# Designing a nanobody against a Streptomyces pentapeptide repeat protein

The target is a pentapeptide repeat-containing protein from an unclassified Streptomyces, possibly just one domain of it.

Target sequence: MPGADLYRAHLEAAVLDEADLTGASLVKAELDGASLRGARLDGADFGSVEMYDVDAREASLDAVDLRGADLSDASVAQTFMQVVLDDRTVVDGLTGTVFGPAVVVDAEGRRELSGADLESWLNSKGAKVRVLSS

Starting nanobody, numbered sequentially along the chain: QVQLVESGGGSAQPGGSLRLSCAVSGSGFFILSDGWFRQAPGKQRELVARIFSSDGSTNYADSVKGRFTISRDNGWNTVYLQSNSLKPEDSAVYYCNVIVVDEDTYRIYQYWGQGTQVTVSS

Every structure and binding outcome here comes from a computer prediction, and none has been measured in the lab.

## S33→I

Compared with the starting design, our first incumbent, S33→I produces far looser predicted binding. The CDR1 serine hydrogen-bonds to target Q82, and the mutant has no reliable docked position. Isoleucine gives up the hydroxyl and adds bulk, and either could be the problem.

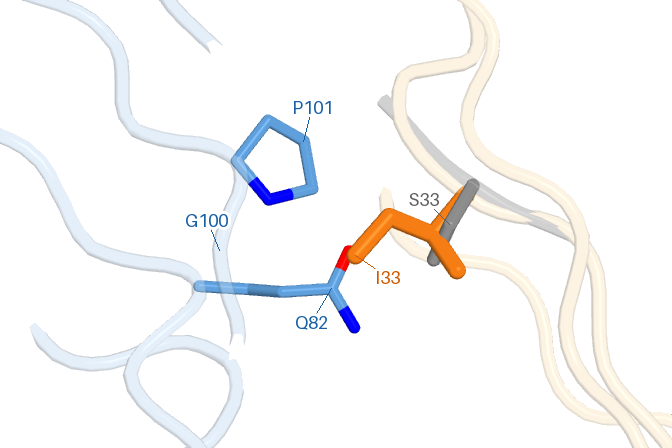
S33→I overlaid on the incumbent's pose near target Q82, G100 and P101, with the old side chain gray, the new one orange and target residues blue. The close-ups each come from a single predicted structure, whose polar contacts are dashed; the discussion ignores those that don't recur across predictions.

## S53→T

The computed verdict on S53→T is neutral. Neither side chain at this CDR2 position keeps in touch with the target, so the extra methyl group probably has little to affect. The incumbent stays.

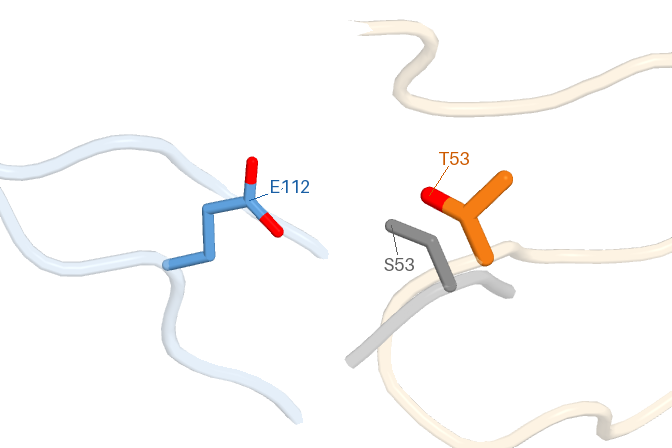
S53→T beside target E112.

## L32→I

The L32→I mutant is predicted to be a much worse binder than the incumbent. The CDR1 leucine rests against target Q82, P101 and E112, while the mutant fails to dock convincingly. Isoleucine is the same size but branches closer to the backbone, which suggests that shape matters here.

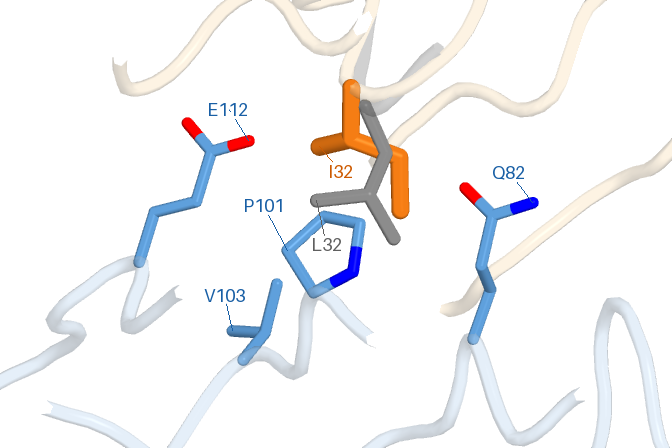
L32→I overlaid on the incumbent's pose, with target Q82, P101, V103 and E112.

## R50→S/T58→Y

For complex formation, R50→S/T58→Y means a large predicted loss. In the incumbent's CDR2, R50 forms a salt bridge with target D62 and touches Q82, while T58 hydrogen-bonds to target S134. Shortening one and enlarging the other leaves no dependable model of the complex, and we can't tell which replacement is responsible.

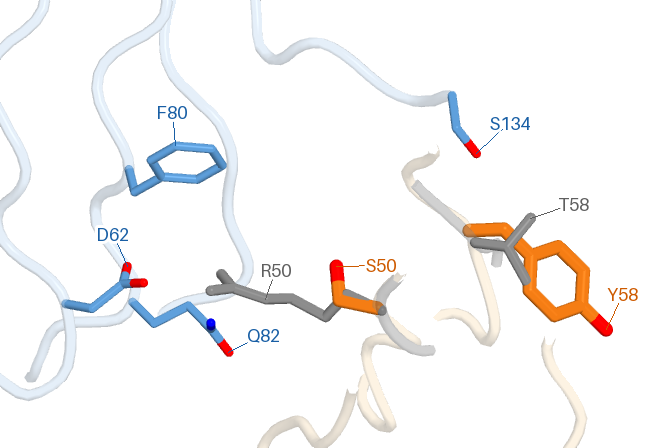
R50→S/T58→Y overlaid on the incumbent's pose, with target D62, F80, Q82 and S134.

## R107→E

Against the incumbent, R107→E gives far weaker modelled binding. This CDR3 arginine only grazes target R67, yet the mutant has no trustworthy placement. That contact doesn't explain the result, though a negative charge may sit badly near target D45.

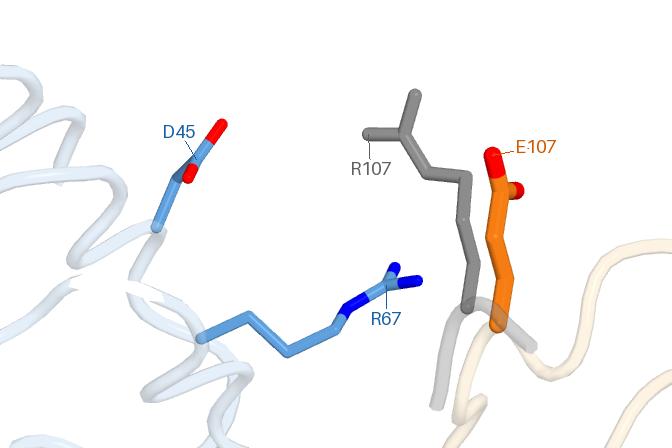
R107→E overlaid on the incumbent's pose, with target D45 and R67.

## I99→G

The prediction for I99→G is a heavy loss. The CDR3 isoleucine lies against target D62, A63 and Q82, and without it the model can't settle on a binding mode. Glycine probably leaves a gap and makes the backbone more flexible.

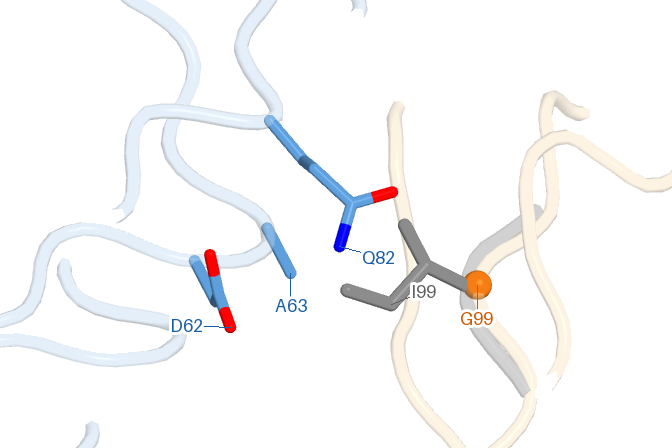
I99→G overlaid on the incumbent's pose, with target D62, A63 and Q82.

## D55→Y

The D55→Y mutant is expected to bind much less well than the incumbent. The CDR2 aspartate hydrogen-bonds to target S114, whereas the tyrosine version docks only uncertainly. A large ring may be hard to fit in place of a short, charged side chain.

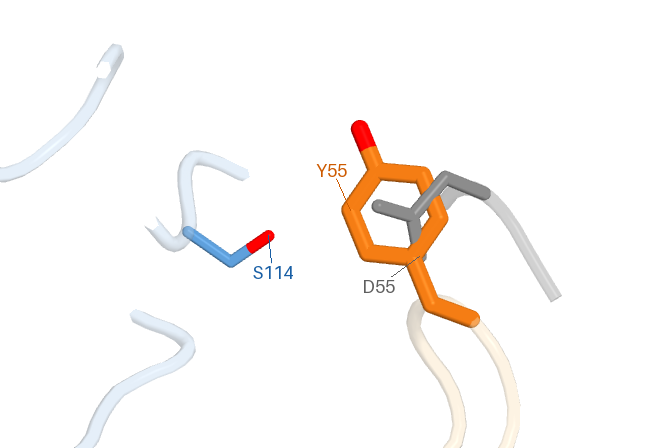
D55→Y beside target S114.

## T58→I/Q110→K

T58→I/Q110→K makes no real difference to predicted binding, so the incumbent stays. I58 loses threonine's hydrogen bonds to target S134, and binder N59 lets go of that residue too. In CDR3, K110 touches target A63 as glutamine did. Target E112 swaps binder L32 and S54 for F30. The S134 bonds look dispensable, unless the lysine offsets their loss.

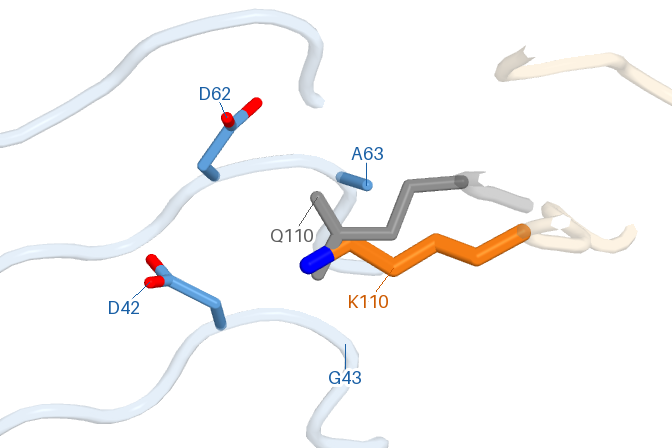
Q110→K with target D42, G43, D62 and A63.

## I108→T

Relative to the incumbent, I108→T yields far looser computed binding. The CDR3 isoleucine covers target A63, V64, D65, V83 and V84, and the mutant finds no convincing fit. Threonine's hydroxyl is probably a poor match for this mostly nonpolar patch.

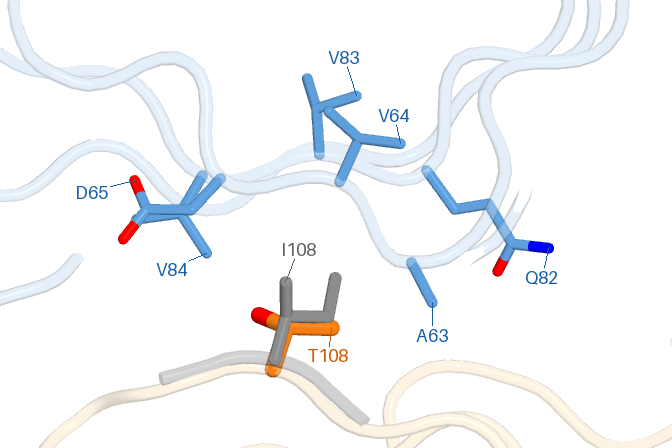
I108→T overlaid on the incumbent's pose, with target A63, V64, D65, Q82, V83 and V84.

## Q110→L

The modelled verdict on Q110→L is a gain, and this mutant becomes the incumbent. Both side chains touch target A63, so no new contact accounts for it. Leucine may simply suit alanine's methyl group better than a polar amide does.

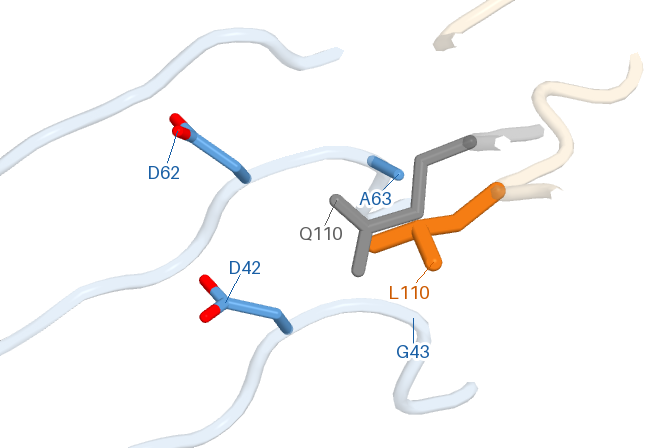
Q110→L with target D42, G43, D62 and A63.

## I108→P

The I108→P mutant is a better predicted binder and takes over as incumbent. Proline keeps the contacts with target A63, V64, D65 and V84, giving up V83. Unlike threonine, it brings no hydroxyl to the patch, and its ring may hold CDR3 in a useful shape.

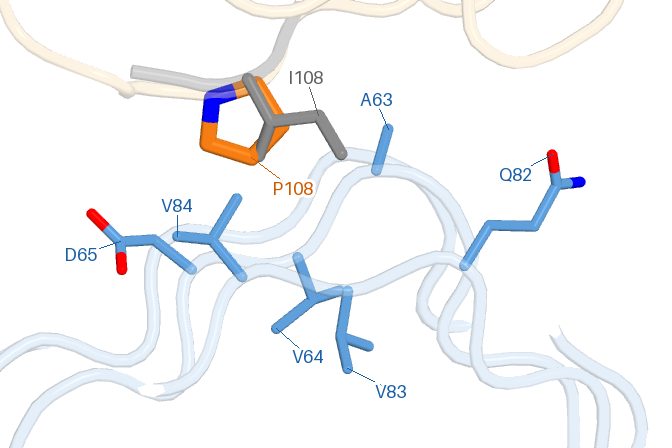
I108→P with target A63, V64, D65, Q82, V83 and V84.

## F30→R/S54→A

F30→R/S54→A costs a great deal of predicted affinity. In CDR1, F30 lies against target V103 and R110. Arginine loses V103 and brings a positive charge close to that same R110. In CDR2, A54 touches target E112 as serine did, while binder F52 loses target S134. Repulsion is a plausible cause, but neither replacement is tested alone.

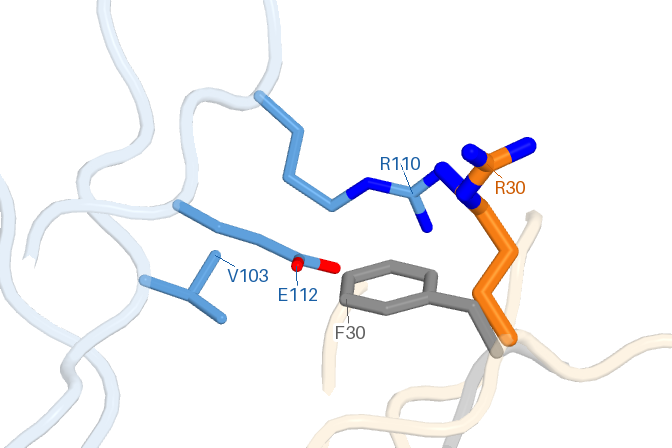
F30→R with target V103, R110 and E112.

## F52→V/Y106→D

Compared with the incumbent, F52→V/Y106→D produces tighter predicted binding, and both replacements carry forward. In CDR3, Y106 leans on target V105 and R110. Aspartate keeps V105 and forms a salt bridge with that arginine. In CDR2, the smaller V52 keeps target P101 but releases Q82 and S134.

Binder R50 also shifts, trading its salt bridge with target D62 for contact with F80 and hydrogen bonds to Q82 and the G100 backbone. Binder L110 leaves target A63. The new charge pair is an appealing explanation, but the credit can't be divided between the replacements.

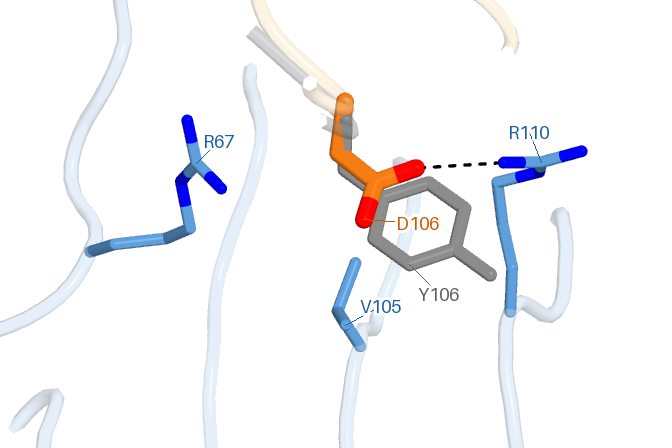
Y106→D with target R67, V105 and R110.

## E103→Y

The computed result for E103→Y is a draw, so the incumbent stands. This CDR3 position has a backbone hydrogen bond with target R110, which survives the swap. Tyrosine adds contact with that arginine, perhaps just making up for the lost negative charge.

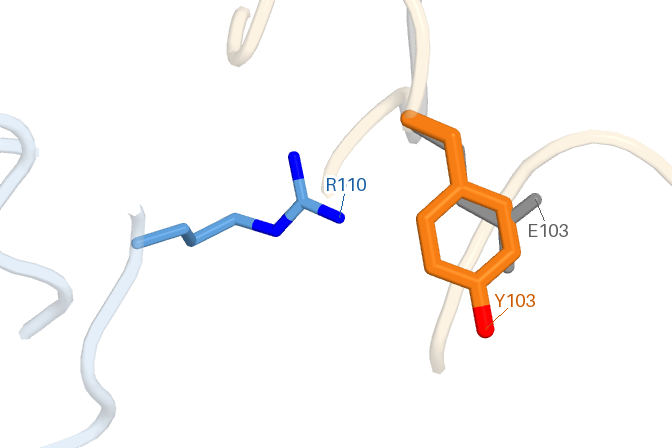
E103→Y beside target R110.

## N59→L/E103→Y

The N59→L/E103→Y mutant is predicted to bind better and becomes the incumbent. In CDR2, N59 touches only target S134, while leucine also reaches F80 and F99 as binder R50 withdraws from F80. Y103 retains the backbone bond to target R110. Since E103→Y alone is neutral, the gain likely comes from leucine's nonpolar fit against the two rings.

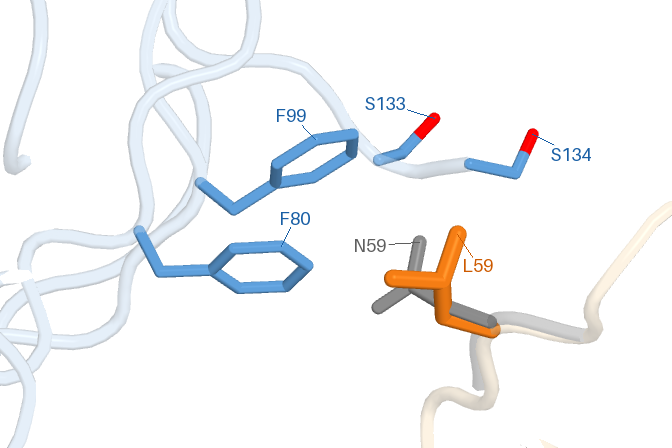
N59→L with target F80, F99, S133 and S134.

## D102→W

D102→W leaves modelled complex formation about where it was, and is not kept. The CDR3 aspartate just brushes target R110, and tryptophan makes no lasting contact. A big ring apparently adds little when it has no surface to cover.

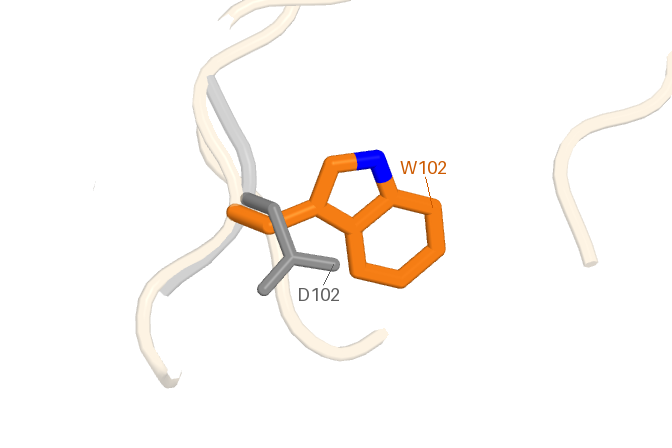
D102→W, with no target residue close enough to draw.

## R50→Q

Set against the incumbent, R50→Q gives roughly equivalent predicted binding, and arginine stays. Glutamine preserves the hydrogen bonds to target Q82 and the G100 backbone, suggesting that the charge is unnecessary in this design. Elsewhere, binder F30 gains contact with target E112, and binder S33 with target P101. Binder S54 touches E112 without its hydrogen bond, and binder L59 loses target F80.

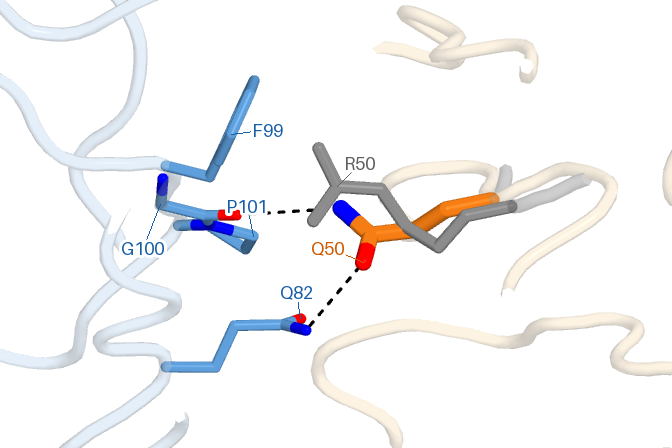
R50→Q with target Q82, F99, G100 and P101.

## The final design

The best design carries F52→V/N59→L/E103→Y/Y106→D/I108→P/Q110→L. It is predicted to bind far better than the starting nanobody, with a confidently modelled interface.

Final sequence: QVQLVESGGGSAQPGGSLRLSCAVSGSGFFILSDGWFRQAPGKQRELVARIVSSDGSTLYADSVKGRFTISRDNGWNTVYLQSNSLKPEDSAVYYCNVIVVDYDTDRPYLYWGQGTQVTVSS

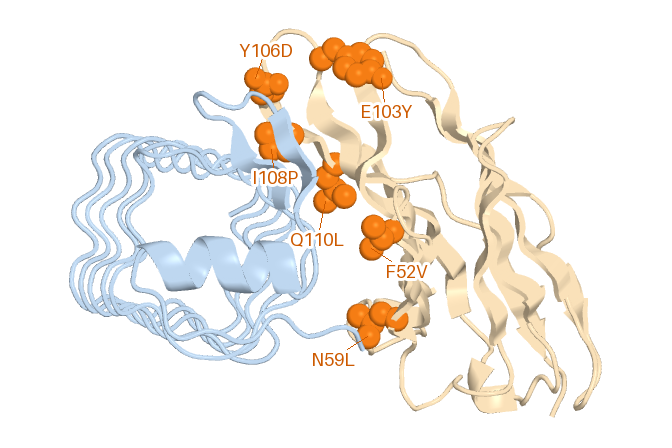
The whole final complex, with the target pale blue, the binder pale orange and the side chains that differ from the start as orange spheres.

## What this target wants

The predictions favor nonpolar side chains of the right shape. Binder L32 and V52 meet target P101, binder I99 covers target D62, A63 and Q82, and binder P108 sits on the patch around target V64 and V84. Binder L59 reaches target F80 and F99, with framework L47 also on F80. Leucine is preferred to glutamine at binder 110, although its contact doesn't persist.

Target Q82 is served by hydrogen bonds from a small serine at binder 33 and from arginine or glutamine at 50. Binder S54 bonds to target E112, and binder T105 makes a backbone bond with target R67. Around target R110, the favored arrangement is the ring of binder F30, the negative charge of D106 and a backbone bond from position 103.

The models argue against isoleucine at binder 32 or 33, tyrosine at 55, glycine at 99, glutamate at 107 and threonine at 108. The pairs R50→S/T58→Y and F30→R/S54→A are also best avoided, the latter probably because it puts a positive charge beside target R110. Extra bulk at binder 53 or 102, where it doesn't reach the target, brings no predicted benefit.